# Mutations in a minibinder against an archaeal nucleotidyl transferase domain protein

The target is a polymerase nucleotidyl transferase domain-containing protein from Candidatus Bathyarchaeota archaeon.

Target sequence: MPGGRWKMRRRCSGSWESRLRELLSGPNVEDLYEGLRGLLEELIARLSPVAVLVAGSLARGEFVRGMSDIDILILVREAPSDEERFSLASVGGVDVEMAIYGVDEVLMMAREGSFFILDALENGAVIYGRLPEGLRAFRRTGGTA

Starting minibinder sequence: MERVVVFRVPRDIPDEELPEIVGPDTDLSPRLRRALAKFALFAARLYLDRYPDAEERWFGVRDLRTGEVYRVVLLIGEADEEEAREALRRYRR

Every binding outcome rests on a predicted structure of the complex, so structures and outcomes alike are computed rather than measured.

## F39R and R50W

In the binder's first helix, Phe39 packs against target Phe86, Leu88 and Glu97, while Arg50 touches target Met108 and pairs with Glu112. Applied to the starting design, the first baseline, F39R and R50W are predicted to disfavor binding. Arg39 forms a salt bridge with target Glu97 but leaves Leu88, and Trp50 trades its salt bridge for contact with target Met109. Either loss may contribute.

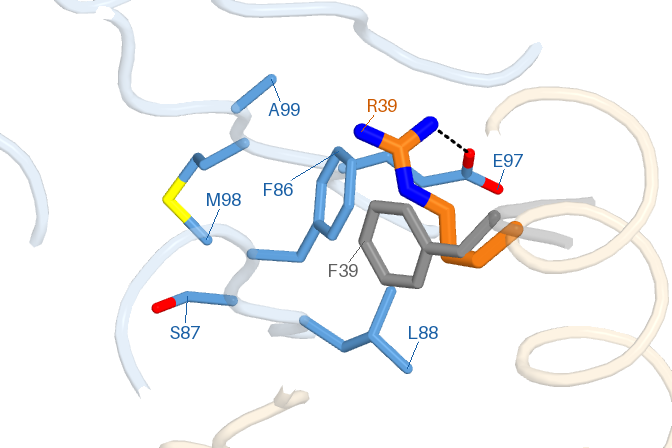
F39R beside target Phe86, Leu88 and Glu97, with the old side chain gray, the new one orange and target residues blue. In every panel, a dashed line is a polar contact in that particular model; the text goes by what most predictions agree on, which may be fewer bonds.

## R34M, A35D and F39D

In the same helix, Arg34 has no steady partner, Ala35 rests on target Leu88, and Phe39 covers target Phe86, Leu88 and Glu97. The computed outcome of R34M, A35D and F39D is a large loss of binding. The variant cannot be placed reliably on the target. Plausibly, the carboxylates are costly to bury against a hydrophobic patch bordered by acidic residues.

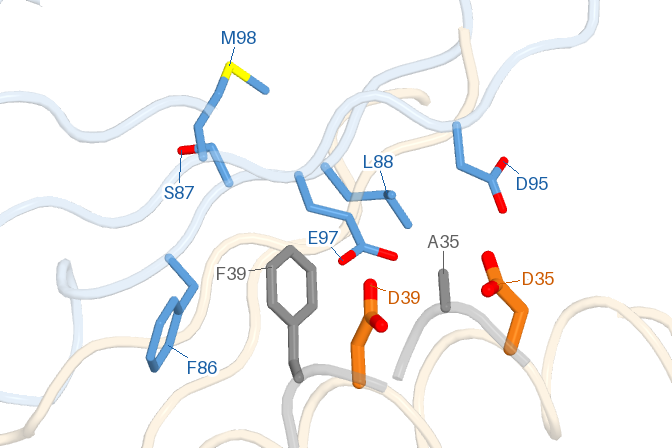
F39D and A35D, with the variant laid onto the earlier design's pose, near target Phe86, Leu88, Asp95 and Glu97.

## R31H and R65M

Binder Arg31, in the helix, hydrogen-bonds to target Ser90 and pairs with Asp95; binder Arg65, in a loop, lies against target Ala89. R31H with R65M is likely a wash for predicted binding, and the baseline stays. His31 only grazes target Asp95, but Met65 covers target Ala89 and Ser90, and binder Leu64 reaches target Met98. The added packing may offset the lost polar contacts.

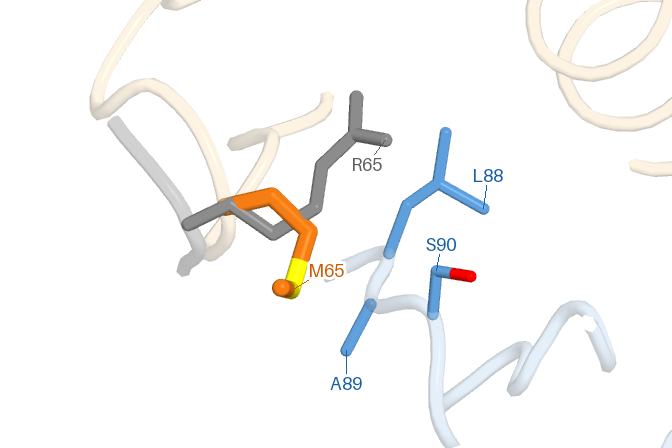
R65M beside target Leu88, Ala89 and Ser90.

## K38M, R50D and F59L

Binder Lys38 forms salt bridges with target Asp69 and Glu97, Arg50 pairs with target Glu112, and Phe59, on the binder's second strand, packs against target Phe86. Grafting K38M, R50D and F59L onto the baseline loosens its modelled grip. Leu59 still meets target Phe86, but Met38 has no steady partner and Asp50 only brushes target Met108. Losing the helix's salt bridges at both sites probably outweighs a new one between binder Arg31 and target Asp69.

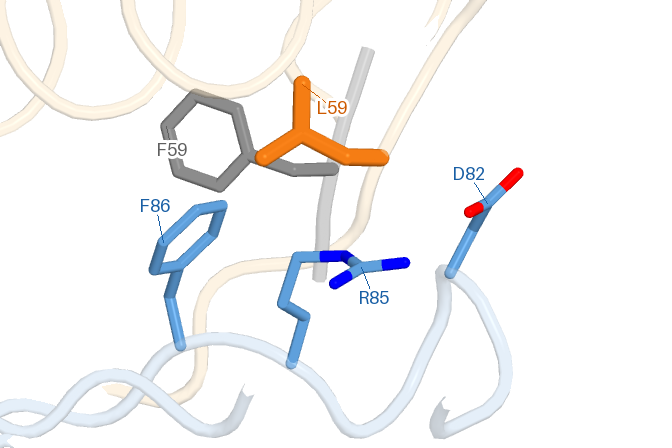
F59L beside target Asp82, Arg85 and Phe86.

## K38R, F42Q and F59M

Binder Lys38 pairs with target Asp69 and Glu97, Phe42 in the helix makes no steady contact, and Phe59 touches target Phe86. The variant carrying K38R, F42Q and F59M has higher predicted affinity and becomes the baseline.

Arg38 adds target Asp71 to its salt bridges, consistent with a guanidinium group spanning several carboxylates. Gln42 packs against target Phe86 and Phe116 and hydrogen-bonds to Tyr101, while Met59 touches target Asp82 as well as Phe86. Each mutation adds contacts, so none can take sole credit.

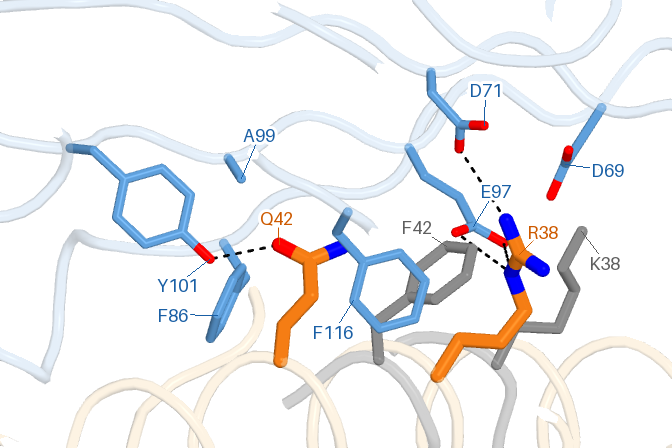
F42Q and K38R among target Asp69, Asp71, Phe86, Glu97, Tyr101 and Phe116.

## F39Y and L46M

Binder Phe39 sits on target Phe86, Leu88 and Glu97, and Leu46, farther along the helix, packs against target Arg85, Glu105 and Met109. It seems that F39Y with L46M is strongly unfavorable to predicted binding. Tyr39 hydrogen-bonds to the backbone of target Ser87 and Met98 but leaves Leu88, and Met46 exchanges target Glu105 for Tyr101. That such conservative mutations cost so much suggests a close steric fit at one or both sites.

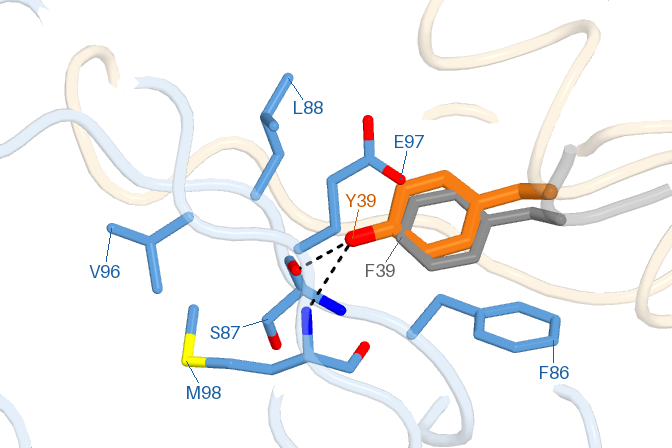
F39Y beside target Phe86, Ser87, Leu88, Glu97 and Met98.

## L46D and M59Y

Binder Leu46 lies against target Arg85, Glu105 and Met109, and Met59 against target Asp82 and Phe86. Applied to the baseline, L46D and M59Y strongly disfavor binding in the prediction. The binder shifts, with Asp46 hydrogen-bonding to target Ser114 and Tyr59 touching target Arg85 and Phe86. Binder Arg38 loses its salt bridge to target Glu97. A short, charged side chain probably cannot replace leucine's packing, although the tyrosine may contribute.

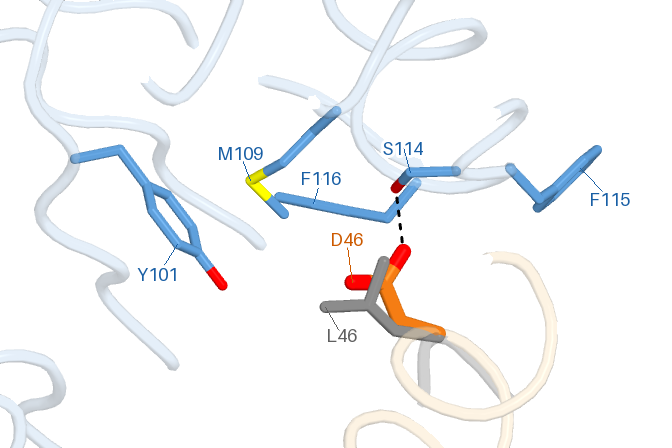
L46D, with the old binder laid onto the new pose, near target Tyr101, Met109 and Ser114.

## R50P and L64E

Binder Arg50 now pairs with target Glu105, close to the like charge of Arg85. Binder Leu64, in the loop after the second strand, packs along target Ser87, Leu88 and Ala89 and makes a backbone hydrogen bond to Leu88. The predicted outcome of R50P and L64E is a loss of binding. Glu64 keeps these contacts and gains a salt bridge to target Arg46, while Pro50 only packs against target Met108. Proline may distort the helix, since binder Tyr47 and Asp49 also lose contacts.

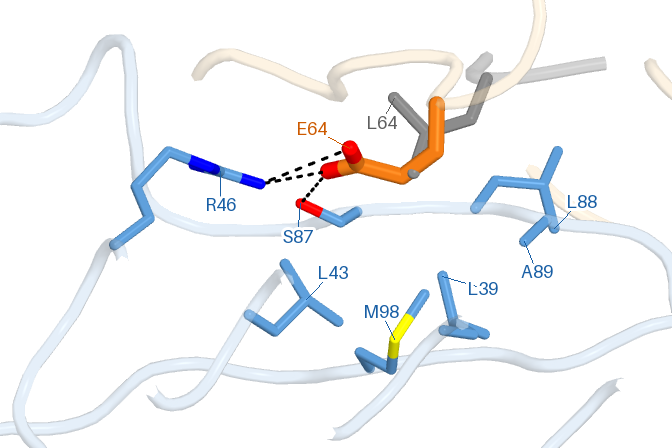
L64E near target Leu39, Arg46, Ser87, Leu88 and Ala89.

## T26V and D49S

Thr26, in a binder loop, has no steady target contact. Asp49, in the helix, touches target Met108 and Glu112, placing like charges together. T26V with D49S is likely an improvement in predicted binding, and both are carried forward. Ser49 packs against target Met108, Met109 and Glu112, while Val26 remains without a partner. Relief of charge repulsion is a plausible cause, though the mutations are not separated.

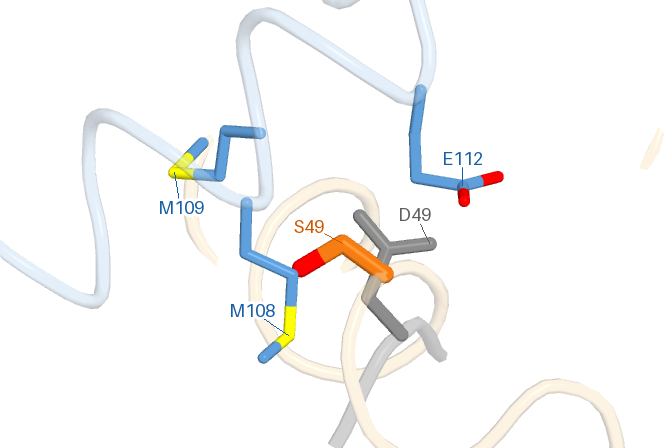
D49S beside target Met108, Met109 and Glu112.

## R31F, F39W and L64Q

Binder Arg31 pairs with target Asp95, Phe39 covers target Phe86 to Leu88 and Glu97, and Leu64 lines target Ser87 to Ala89. Grafting R31F, F39W and L64Q onto the baseline greatly loosens its modelled grip. Phe31 packs without a salt bridge, and Gln64 keeps its backbone hydrogen bond but moves its packing to target Leu39. Trp39 retains its partners, yet its bulk may displace neighbors: binder Arg38, Gln42 and Leu46 all lose contacts.

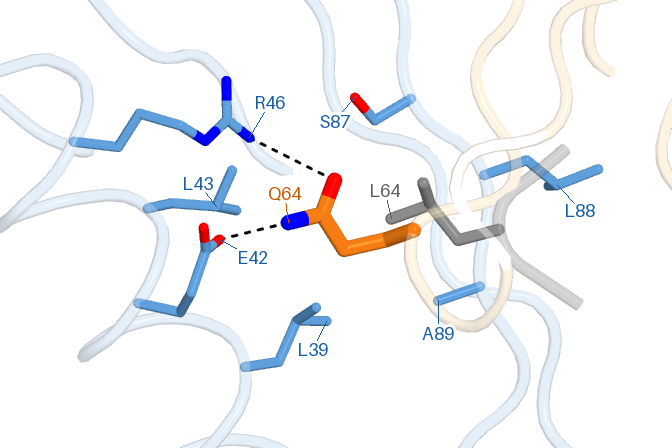
L64Q near target Leu39, Ser87, Leu88 and Ala89.

## L46E, G60N and V61L

Binder Leu46 packs against target Arg85, Tyr101, Glu105 and Met109. On the second strand, Gly60 makes a backbone hydrogen bond to target Asp82, and Val61 touches target Phe86 and Leu88. The variant with L46E, G60N and V61L has much lower predicted affinity. Glu46 brings negative charge near target Glu105, and Leu61 loses target Leu88, while Asn60 preserves the backbone bond. Repulsion and poorer packing are both plausible causes.

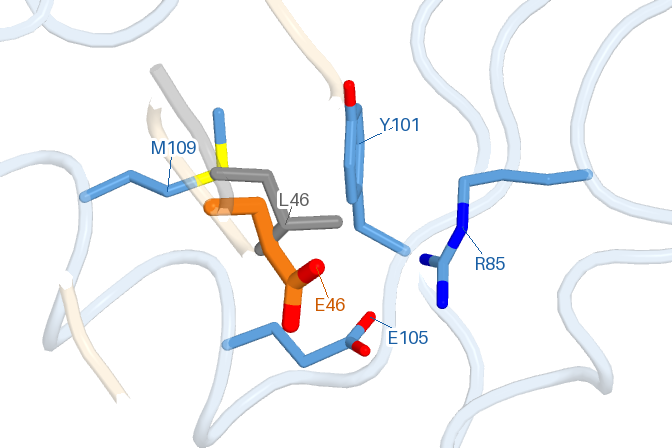
L46E among target Arg85, Tyr101, Glu105 and Met109.

## L64W and R65I

In the binder loop, Leu64 lines target Ser87 to Ala89, and Arg65 touches target Ala89 and Ser90 and pairs with Asp95. It seems that L64W with R65I is unfavorable to computed binding. Trp64 reaches target Leu39, Glu42, Leu43 and Arg46 but no longer packs on Leu88 or Ala89, and Ile65 retains only target Ala89. Reaching new surface apparently fails to repay the lost strand packing and salt bridge.

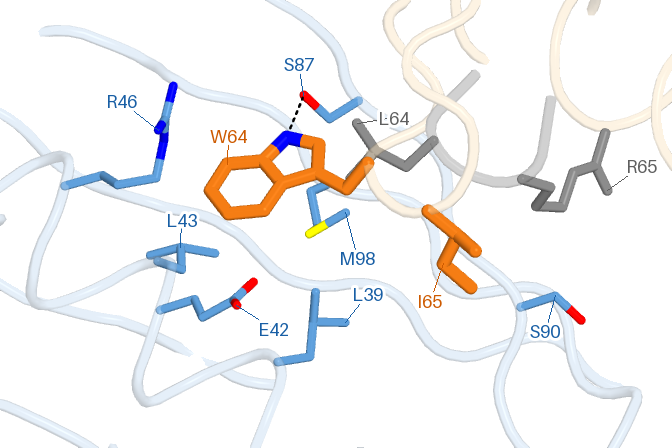
L64W and R65I near target Leu39, Glu42, Leu43, Arg46, Ser87 and Ser90.

## R38H and G60T

Binder Arg38 pairs with target Asp69, Asp71 and Glu97, and Gly60 bonds through its backbone to target Asp82. Applied to the baseline, R38H and G60T are predicted to be binding-neutral and are not retained. His38 hydrogen-bonds to target Glu97 and packs against Phe116, while Thr60 keeps the backbone bond and adds target Glu83. These contacts may compensate for the salt bridges, suggesting that a full charge at binder position 38 is not essential.

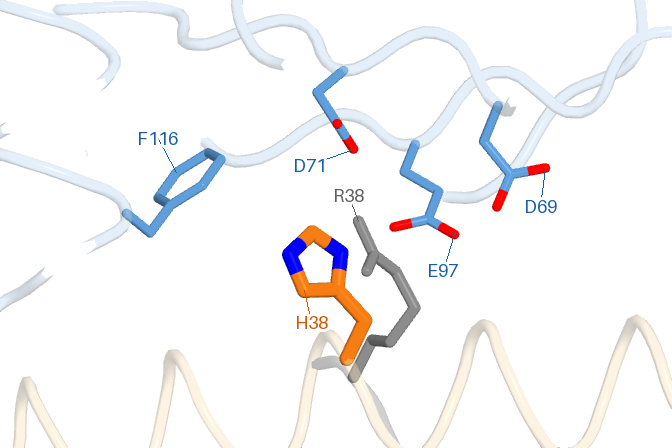
R38H beside target Asp69, Asp71, Glu97 and Phe116.

## D27P and D80T

Asp27 and Asp80 lie in binder loops without steady target contacts. The computed outcome of D27P and D80T is no real change in binding, and the baseline stands. Neither new residue engages the target, which probably explains the tolerance.

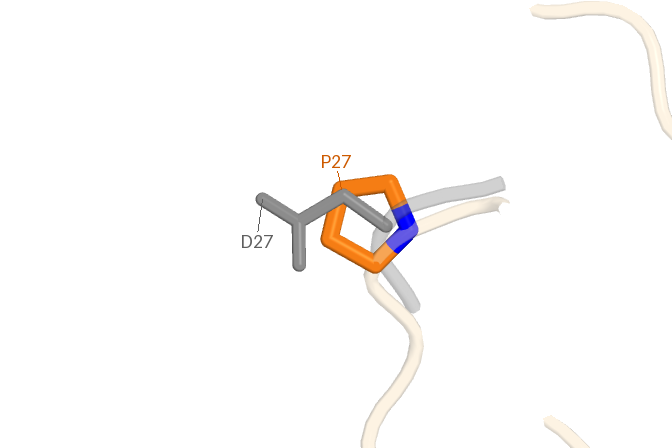
D27P, with no target residue close enough to be drawn.

## R38Y, F39S and R45Q

Binder Arg38 pairs with target Asp69, Asp71 and Glu97, Phe39 covers target Phe86 to Leu88 and Glu97, and Arg45, also in the helix, grazes target Met109 and Ser114. Together, R38Y, F39S and R45Q are likely a setback for predicted binding. Tyr38 packs on target Asp71 and Phe116 but, unlike histidine, makes no bond to Glu97. Ser39 keeps only target Phe86. These losses probably outweigh the new hydrogen bond from Gln45 to target Ser114.

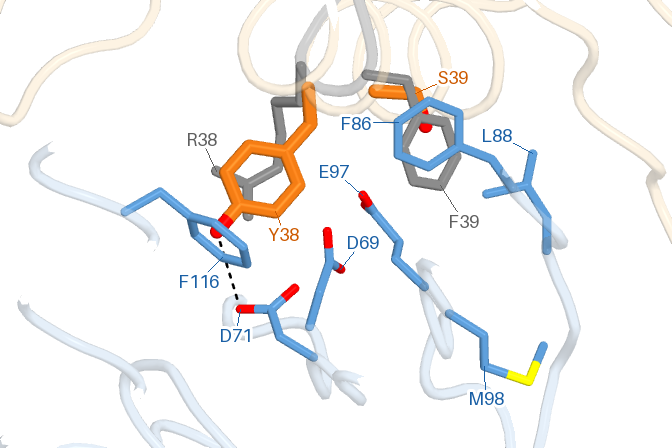
R38Y and F39S near target Asp71, Phe86, Leu88, Glu97 and Phe116.

## A43E and V61K

Ala43 in the binder's helix and Val61 on its strand both touch target Phe86, and Val61 also meets target Leu88. Grafting A43E and V61K onto the baseline severely loosens its predicted grip. No dependable pose emerges, plausibly because long, charged side chains are crowded into a hydrophobic contact.

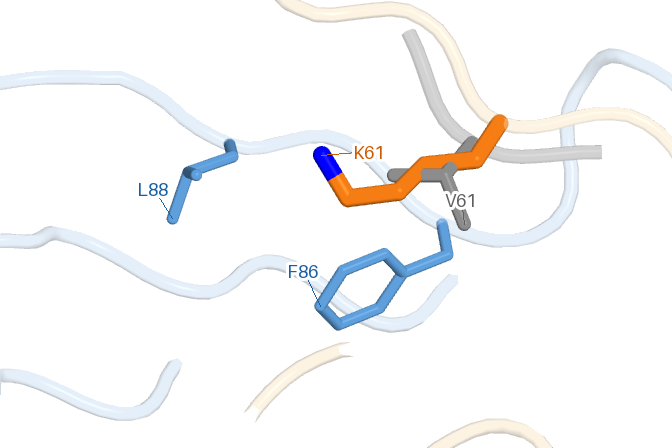
V61K beside target Phe86 and Leu88.

## S49A and L64I

Binder Ser49 touches target Met108, Met109 and Glu112, and Leu64 lines target Ser87 to Ala89. The variant with S49A and L64I has similar predicted affinity and is not adopted. Ala49 keeps target Met108 and Glu112, and Ile64 keeps target Ala89 and the backbone bond to Leu88. Residues of like size and no charge appear sufficient at both sites.

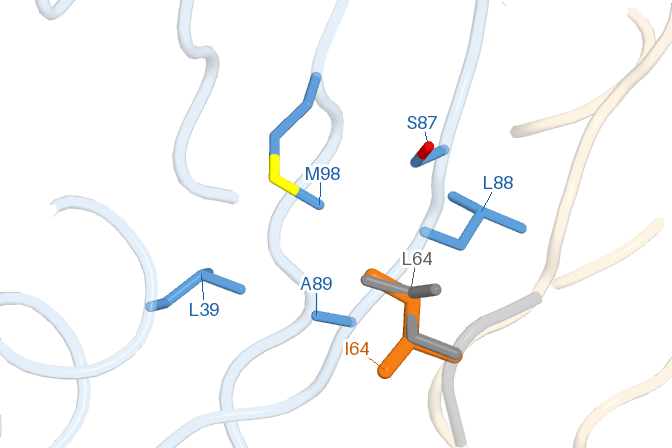
L64I near target Ser87, Leu88 and Ala89.

## S49V and V61K

Binder Ser49 rests on target Met108, Met109 and Glu112, and Val61 on target Phe86 and Leu88. It seems that S49V with V61K is highly unfavorable to modelled binding. Val49 keeps serine's partners, whereas Lys61 leaves target Phe86, and binder Phe39 and Gln42 also lose contacts. Lysine is the likelier cause, since the other variant carrying it also fares badly.

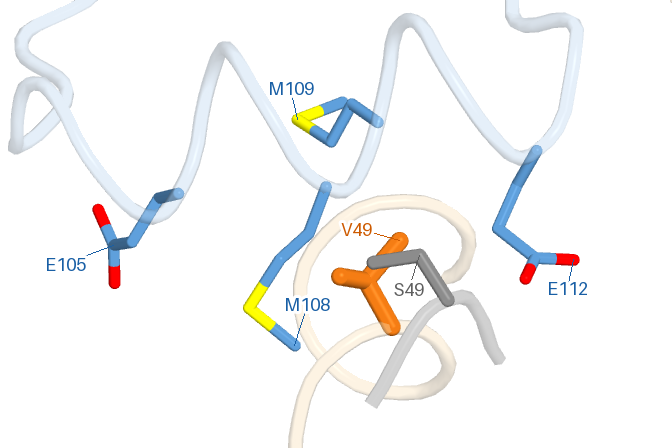
S49V beside target Glu105, Met108, Met109 and Glu112.

## Y47T and R57G

Tyr47 in the binder's helix packs against and hydrogen-bonds to target Asp82, while Arg57 on the second strand currently has no steady partner. Applied to the baseline, Y47T and R57G are predicted to favor binding, and both are kept. Neither new residue makes steady contact, but binder Arg50 now pairs with target Asp82 and binder Met59 reaches target Arg85. The smaller side chains may make room for this rearrangement, although Arg50 also approaches the like charge of Arg85, and the contacts explain the gain only partly.

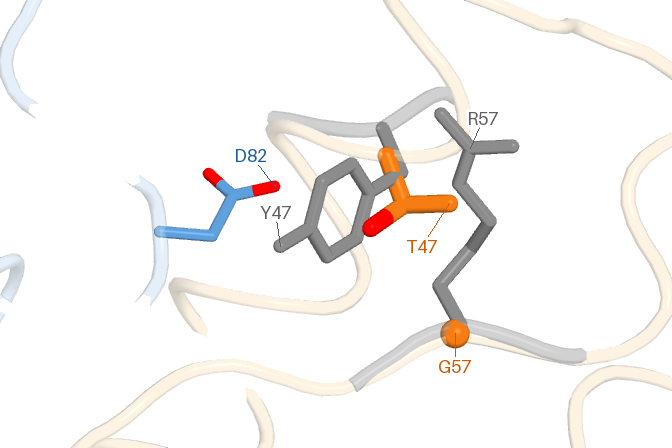
Y47T and R57G near target Asp82.

## The resulting design

The best design carries T26V, K38R, F42Q, Y47T, D49S, R57G and F59M. Its interface is confidently modelled, and its predicted binding is far better than that of the starting design.

Final sequence: MERVVVFRVPRDIPDEELPEIVGPDVDLSPRLRRALARFALQAARLTLSRYPDAEEGWMGVRDLRTGEVYRVVLLIGEADEEEAREALRRYRR

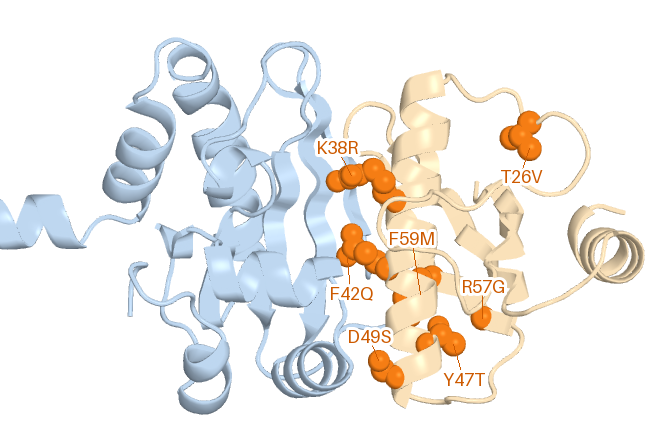
The whole final complex, with the target pale blue, the binder pale orange and side chains that differ from the start as orange spheres.

## What the predictions favor against this target

The predictions favor a binder that pairs a strand with the target's Phe86 to Leu88 edge, through the backbone of binder positions 60, 62 and 64, and packs closely around it. Binder Ala35, Phe39, Ala43 and Val61 enclose the hydrophobic patch at target Phe86 and Leu88, while binder Leu46 meets target Tyr101 and Met109. Every variant altering these residues loses predicted binding, even with conservative replacements, although each also carries other mutations.

Around this core, the predictions favor arginine at binder position 38, or histidine that still bonds to target Glu97, and glutamine at 42 reaching target Tyr101. Binder position 49 suits serine or alanine beside target Glu112, position 50 suits arginine near target Asp82, and position 64 suits leucine or isoleucine. The features to avoid are charge or extra bulk in the hydrophobic core, carboxylates facing target Glu97, Glu105 or Glu112, and new peripheral contacts gained at the expense of central packing.